User: The target is a DUF2505 domain-containing protein from Nocardioidaceae.

Target sequence: MSRRIKHELTYDAPLAAVAAMLGDPAFREEVCERQHVLRQTVSVTPAGAGKEVVVDQVQAATGIPSFAKKFVGDEINIVQKEIWTDAERGDIYVTIPGKPGDMKGTVRLEESGGRTTETVSLEIKVGIPLVGGKIEGLIGDLLLKALQRENEVGRDYLSR

Starting minibinder sequence: DEEEVVEEVFEILSDVADQLDDIEENGGDEDEIDEVVEELVELFENDDQGEAIENNEELKEMFASLIILIILIRAAR

Predicted structure:
Amino acid sequence: MSRRIKHELTYDAPLAAVAAMLGDPAFREEVCERQHVLRQTVSVTPAGAGKEVVVDQVQAATGIPSFAKKFVGDEINIVQKEIWTDAERGDIYVTIPGKPGDMKGTVRLEESGGRTTETVSLEIKVGIPLVGGKIEGLIGDLLLKALQRENEVGRDYLSR
Amino acid sequence: DEEEVVEEVFEILSDVADQLDDIEENGGDEDEIDEVVEELVELFENDDQGEAIENNEELKEMFASLIILIILIRAAR
Repeated sequence: MSRRIKHELTYDAPLAAVAAMLGDPAFREEVCERQHVLRQTVSVTPAGAGKEVVVDQVQAATGIPSFAKKFVGDEINIVQKEIWTDAERGDIYVTIPGKPGDMKGTVRLEESGGRTTETVSLEIKVGIPLVGGKIEGLIGDLLLKALQRENEVGRDYLSR
Repeated sequence: DEEEVVEEVFEILSDVADQLDDIEENGGDEDEIDEVVEELVELFENDDQGEAIENNEELKEMFASLIILIILIRAAR
């Protein structure tokens, strides 16, 4: 069982500008700051015609009874890795170390009329009996909200 | 016996999962979520039931997953 999401981020900018933004560590750091992380590490490494992007973030696990911390911890580490084969196409892998489940999929950039659309497609798989499907659904909802915030940050970034 | 306690705990965790599903679908408030948290605390603090959770990997995973679900329900709001 798994959940699939697809979301389009749109920008009033040419593809080259959007691709440069996605490879700018400052942009990735701004996205994390919008999400109120405790700390982050962003790495962007050129790779042929493309790049490798790693966003390693830590968020507080809030609302957990103290006895439950030994099961789930009090911080959530989220690692997003993107492997772009060129400026337009990449694969995405998102993991939460020490927690069940994984997310993977694709990102594509397409330009039309001086505007660029970034399409993110992800499959969310949580192989937990009882609640895996509900967890997948909620992760999908949070991811869609995070992508909407990323689009806002990106539009602001490109307007500067 | 241990097998009976494991089955009891499994049924309780399944009932909690159903309660959380209802809360999420129907927009239940924080008081309802707090009641579920109290049920999980009481289950873990019961001598026989808490021991069953700590000593059975499937129950431990189910218990942790319900805590994760609570976190996600709150985060999605």

Advisor: All structures and outcomes here are model-based predictions, untested by experiment.

User: Is complex formation favoured or disfavoured by the binder mutation F63I?

Advisor: Neither; predicted binding is about the same. With either phenylalanine or isoleucine at this helix 4 position, the binder has no reliable placement on the target, so there are no contacts to compare. The starting design remains the incumbent.

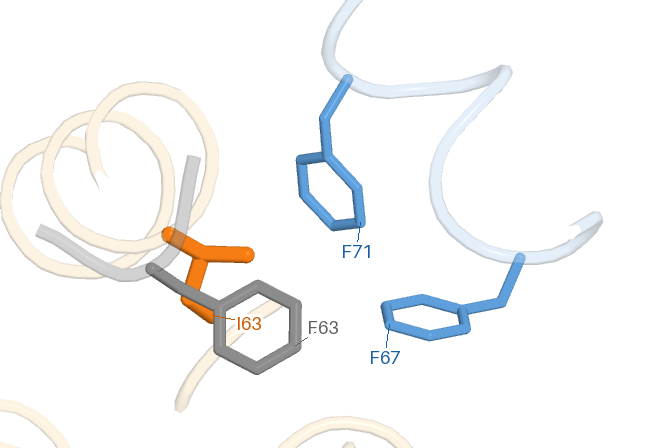
F63I is shown with target Phe67 and Phe71, with the old side chain gray, the new one orange and target residues blue. Throughout, dashed lines are the polar contacts of just the one model drawn; the text counts only contacts that most of the models share.

User: Do L40Y and A75M disrupt association with the target?

Advisor: Yes, predicted association suffers, and both are dropped. They enlarge side chains in helices 2 and 4, respectively, but neither design docks convincingly, leaving the cause unclear.

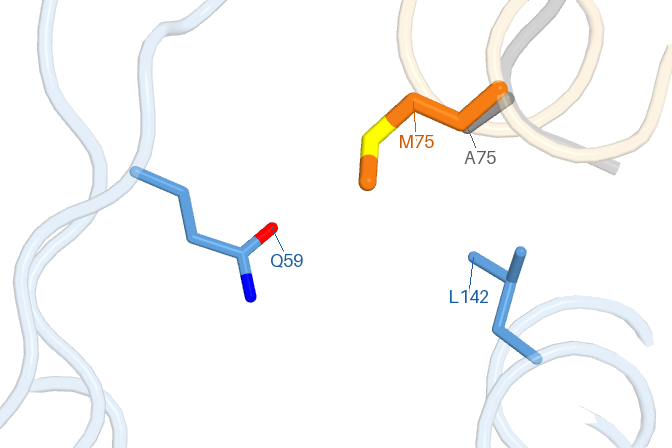
A75M is shown with target Gln59 and Leu142.

User: How does binding shift, if at all, with I73V?

Advisor: It shifts upward in the prediction, making this design the incumbent. The binder now takes a defined position, with Val73 in helix 4 against target Leu142. Valine is still branched and hydrophobic but one carbon smaller, which may let the helix sit more comfortably.

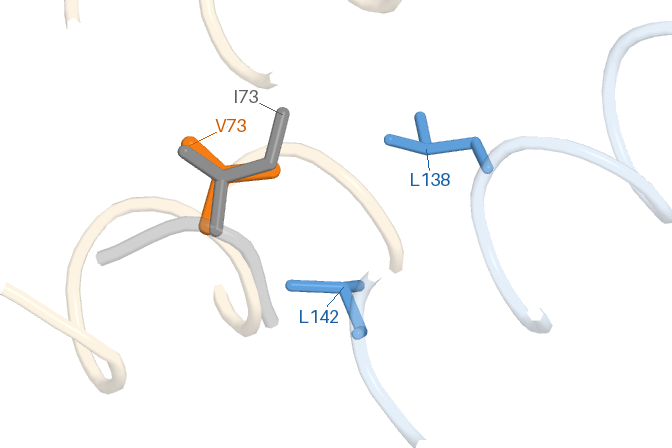
I73V is shown with target Leu138 and Leu142, with the old binder laid onto the new pose.

User: Pick the word for binding with E61P and R74L: stronger or weaker?

Advisor: Weaker, by a large predicted margin. In the incumbent's helix 4, Glu61 grazes target Pro100 and Ile128, while Arg74 hydrogen-bonds to the backbone of target Gly63. The new design has no dependable pose. Proline may distort the helix, and leucine's side chain cannot make that bond, but their effects cannot be separated.

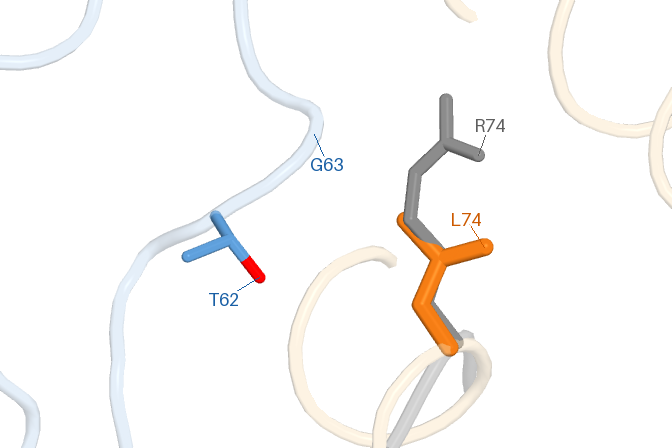
R74L is shown with target Thr62 and Gly63.

User: Might the E54D design bind more poorly?

Advisor: Yes, poorer binding is expected. Glu54 in binder helix 3 forms a salt bridge with target Lys70, and with aspartate the docking becomes uncertain. The charge is unchanged, so glutamate's longer reach may be what matters.

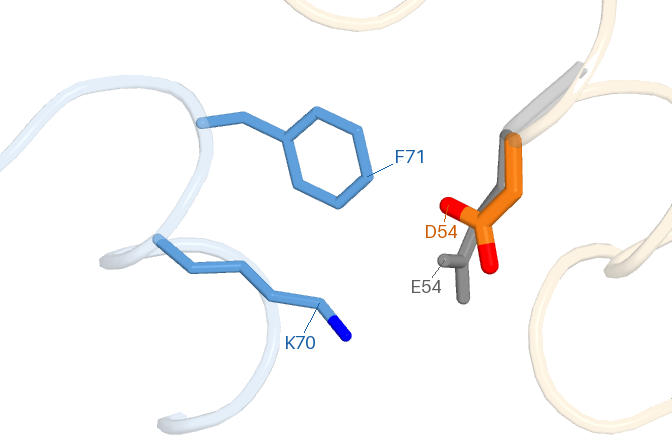
E54D is shown with target Lys70 and Phe71, with the variant laid onto the earlier design's pose.

User: Claim: the design with E61R and A76I binds better than the incumbent. Agree or disagree?

Advisor: Disagree; it is predicted to bind worse. Binder Glu61 only brushes target Pro100 and Ile128, while the backbone of Ala76, near the end of helix 4, hydrogen-bonds to target Arg149. The new design cannot be placed reliably, and the charge reversal, the added bulk or both could be responsible.

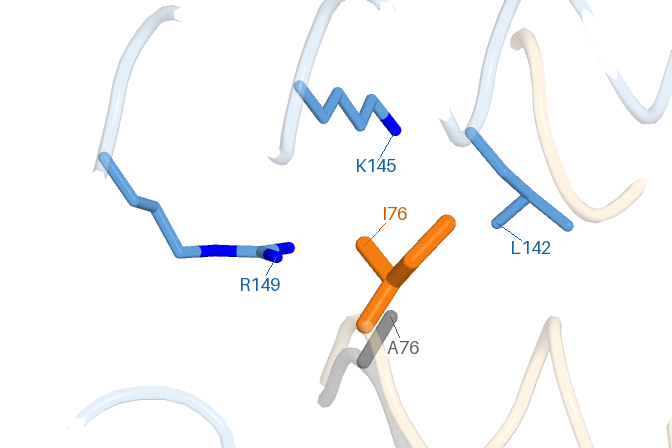
A76I is shown with target Leu142, Lys145 and Arg149, with the variant laid onto the earlier design's pose.

User: Is complex formation favoured or disfavoured by R74K?

Advisor: Disfavoured, according to the prediction. Binder Arg74 rests against target Gly63 and bonds to its backbone, whereas the lysine design finds no clear pose. Positive charge alone seems insufficient; this target loop may need arginine's reach and hydrogen-bonding geometry.

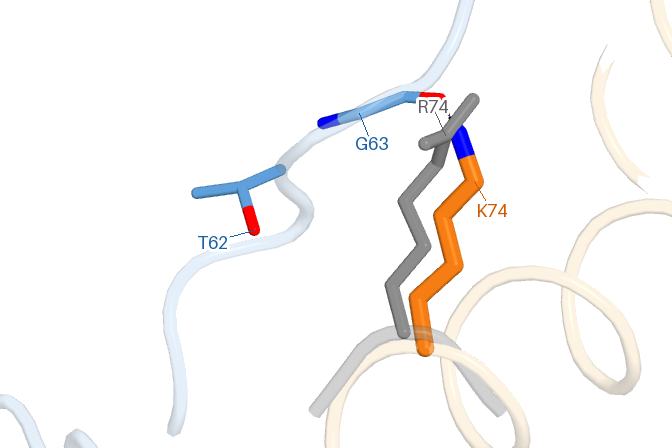
R74K is shown with target Thr62 and Gly63.

User: Do A17S and E61V disrupt association?

Advisor: Yes, modelled association is weaker, so the incumbent still carries only I73V. Ala17 in binder helix 1 lies against target Lys134, and binder Glu61 skims target Pro100 and Ile128. The new contacts are uncertain. Both replacements suit helices less well than the originals, which may contribute.

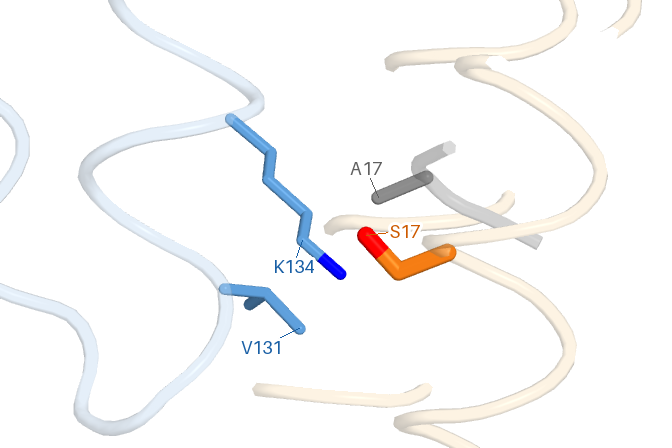
A17S is shown with target Val131 and Lys134.

User: Can you tell me how binding shifts, if at all, with I67L and I68T?

Advisor: Predicted binding shifts upward, and both helix 4 mutations join the incumbent. Binder Leu67 keeps target Ala68 and Val72 as neighbours and trades Ile64 for Phe71. Binder Ile68 touches target Val72, Ile76 and Lys99, while the smaller, more polar Thr68 keeps only Ile76 in this design. Leucine may fit this hydrophobic patch better, though neither mutation can take sole credit.

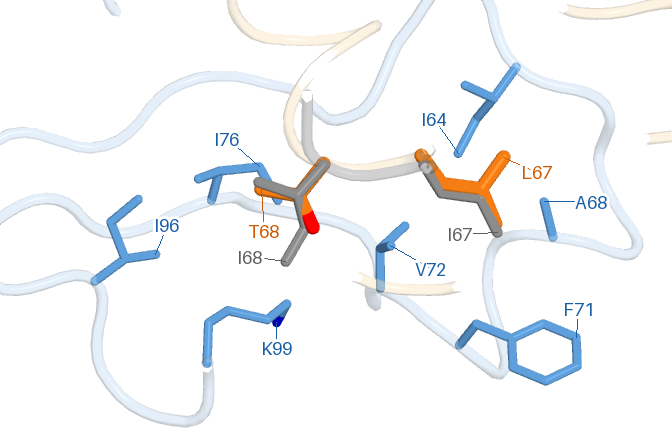
I67L and I68T are shown with target Ile64, Ala68, Phe71, Val72, Ile76, Ile96 and Lys99.

User: Stronger or weaker: which describes binding with E24D?

Advisor: Neither; it is computed to be about equal, so Glu24 stays in binder helix 1. Both acids touch target Leu138 and form a salt bridge with Lys145. The shorter aspartate gives up packing against target Leu142 and Lys145 and a backbone hydrogen bond to the latter, and sits near the like-charged Asp141. The surviving contacts may be the ones that count.

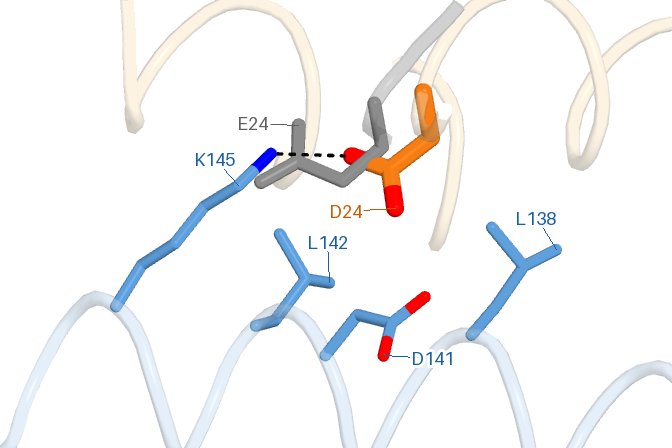
E24D is shown with target Leu138, Asp141, Leu142 and Lys145.

User: Might L67Y with A75T be expected to bind more poorly?

Advisor: Yes, poorer binding is expected. Binder Leu67 nestles among target Ala68, Phe71 and Val72, while binder Ala75 hardly reaches target Gln35 and Gln59. With the mutations, the placement is unresolved. Tyrosine may be too large or polar for that patch, although threonine could also contribute.

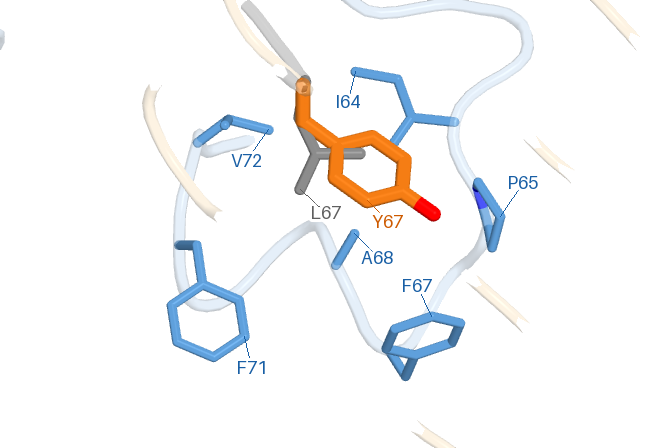
L67Y is shown with target Ile64, Pro65, Phe67, Ala68, Phe71 and Val72.

User: Claim: L20P with A76I makes a better binder than the incumbent. Agree or disagree?

Advisor: Disagree; predicted binding is far worse. The incumbent's Leu20 meets target Leu138, and its Ala76 backbone bonds to target Arg149; the new design has no trustworthy pose. Proline probably disturbs helix 1, but A76I also appears in an earlier losing design and may share the blame.

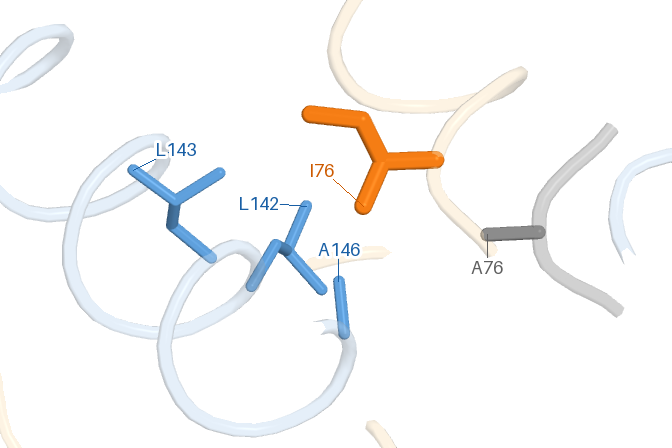
A76I is shown with target Leu142, Leu143 and Ala146.

User: Is complex formation favoured or disfavoured by D21L and F44Y?

Advisor: Favoured in the prediction, and both are carried forward. In binder helix 1, Asp21 sits near the like-charged target Asp141, whereas Leu21 lies against target Gly137 and Leu138. In helix 2, Tyr44 keeps phenylalanine's contacts with target Phe67 and Phe71. Binder Glu24 loses its contact with target Leu142 and its backbone hydrogen bond to Lys145. Replacing repulsion with hydrophobic packing plausibly helps, but D21L is not tested alone.

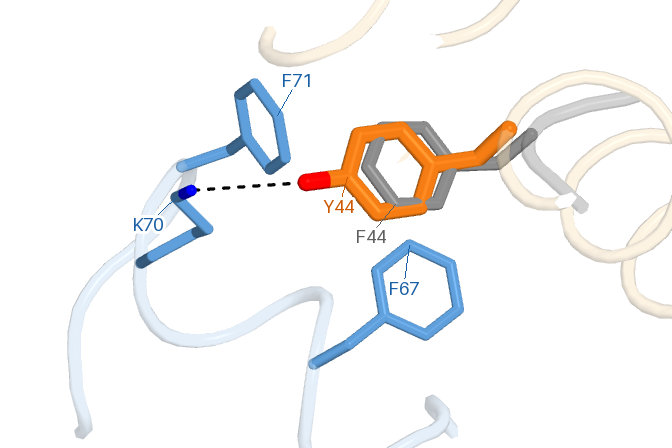
F44Y is shown with target Phe67, Lys70 and Phe71.

User: Do F10Y and L20F disrupt association?

Advisor: No, predicted association is about unchanged, and the incumbent stays. These helix 1 positions still touch target Leu130 and Leu138, respectively. Binder Ile71 gains target Val72, and binder Leu72 gains target Ile76 and Ile78, while binder Glu24 stops packing against target Lys145. The added contacts bring no evident net benefit.

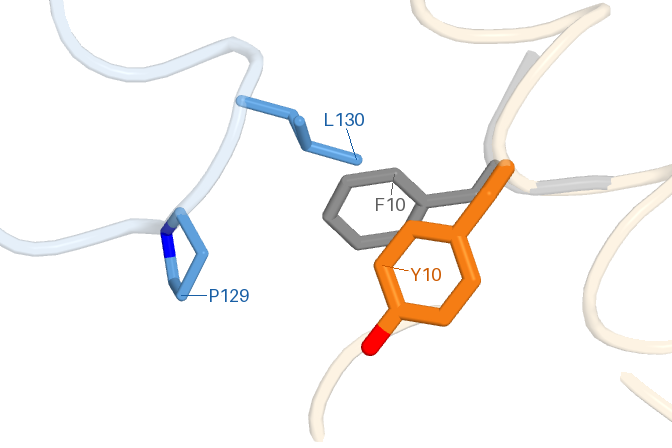
F10Y is shown with target Pro129 and Leu130.

User: How does binding shift, if at all, with R74P and A75V?

Advisor: It shifts downward in the prediction, so neither is kept. Binder Pro74 loses arginine's bond to target Gly63 and finds no lasting partner. Val75 presses against target Gln59, where alanine only grazes Gln35, His36 and Gln59. Binder Ala76 loses its bond to target Arg149. Binder Glu24 regains its backbone bond to target Lys145 but nears the like-charged Asp141, and binder Arg77 approaches the similarly positive Lys145. Proline may unsettle the end of helix 4, though its effect is not isolated.

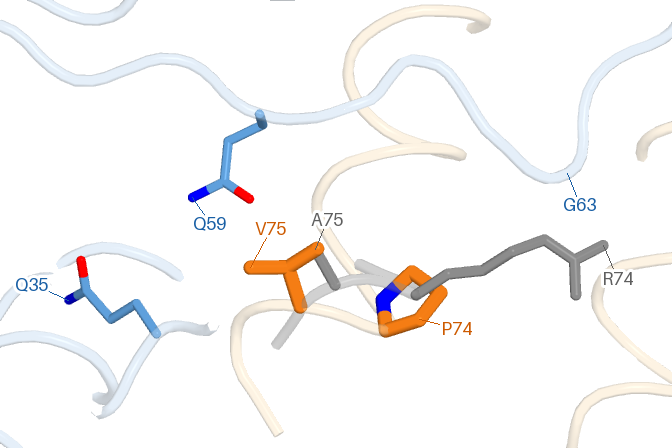
R74P and A75V are shown with target Gln35, Gln59 and Gly63.

User: Pick the word for binding with F10E: stronger or weaker?

Advisor: Stronger, by a large predicted margin, and this design becomes the incumbent. Binder Glu10 touches target Leu130, as phenylalanine does. Elsewhere, binder Ala17 gains target Val131, and binder Met62 gains target Leu130. Removing the ring, which tyrosine retains, may let the binder settle closer here, though the contacts do not fully explain so large a gain.

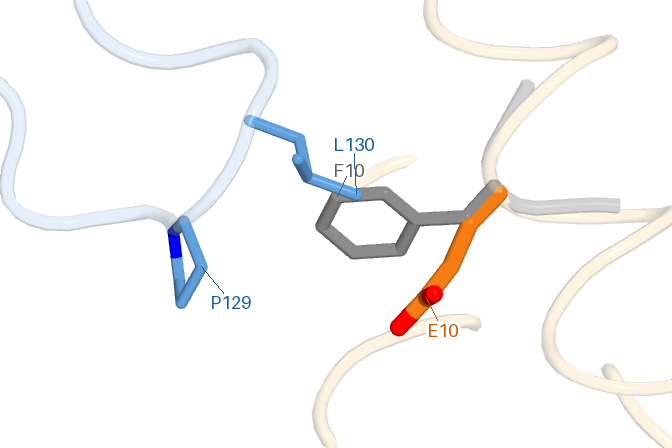
F10E is shown with target Pro129 and Leu130.

User: Which design is best overall, and what does this target want from a binder?

Advisor: The best carries F10E, D21L, F44Y, I67L, I68T and I73V. It has a confidently modelled interface and is predicted to bind far better than the start.

Its sequence: DEEEVVEEVEEILSDVADQLLDIEENGGDEDEIDEVVEELVELYENDDQGEAIENNEELKEMFASLLTLIILVRAAR

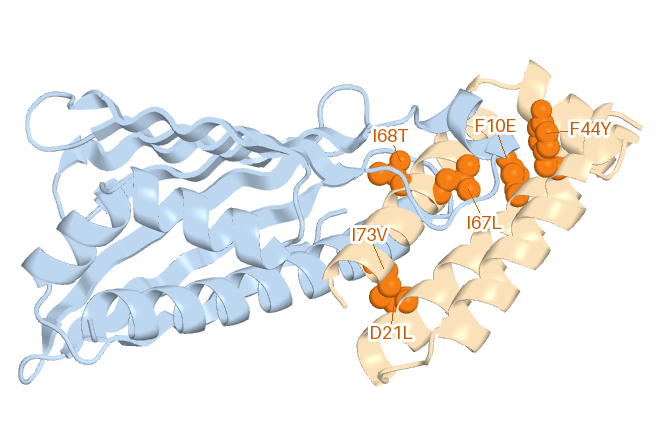
The whole final complex is shown with the target pale blue, the binder pale orange and side chains that differ from the start as orange spheres.

The predictions favour hydrophobic cover for two target regions. Around target Phe67, Phe71 and Val72, the binder supplies aromatic Tyr44 and Phe63 and aliphatic Leu67, with the smaller Thr68 on nearby target Ile76. Along the target stretch from Leu130 to Leu142, it supplies Ala17, Leu20, Leu21, Met62 and Val73. Single mutations support valine over isoleucine at binder position 73 and glutamate over phenylalanine at 10.

Among polar contacts, they favour long side chains: binder Glu54 for target Lys70, and binder Arg74 for the backbone of target Gly63. Either acid at binder position 24 can pair with target Lys145.

They argue against aspartate at binder position 54 and lysine at 74. Less certainly, since the evidence comes from paired mutations, they disfavour prolines in the contacting helices, tyrosine at 67, isoleucine at 76 and an acid at 21 beside target Asp141.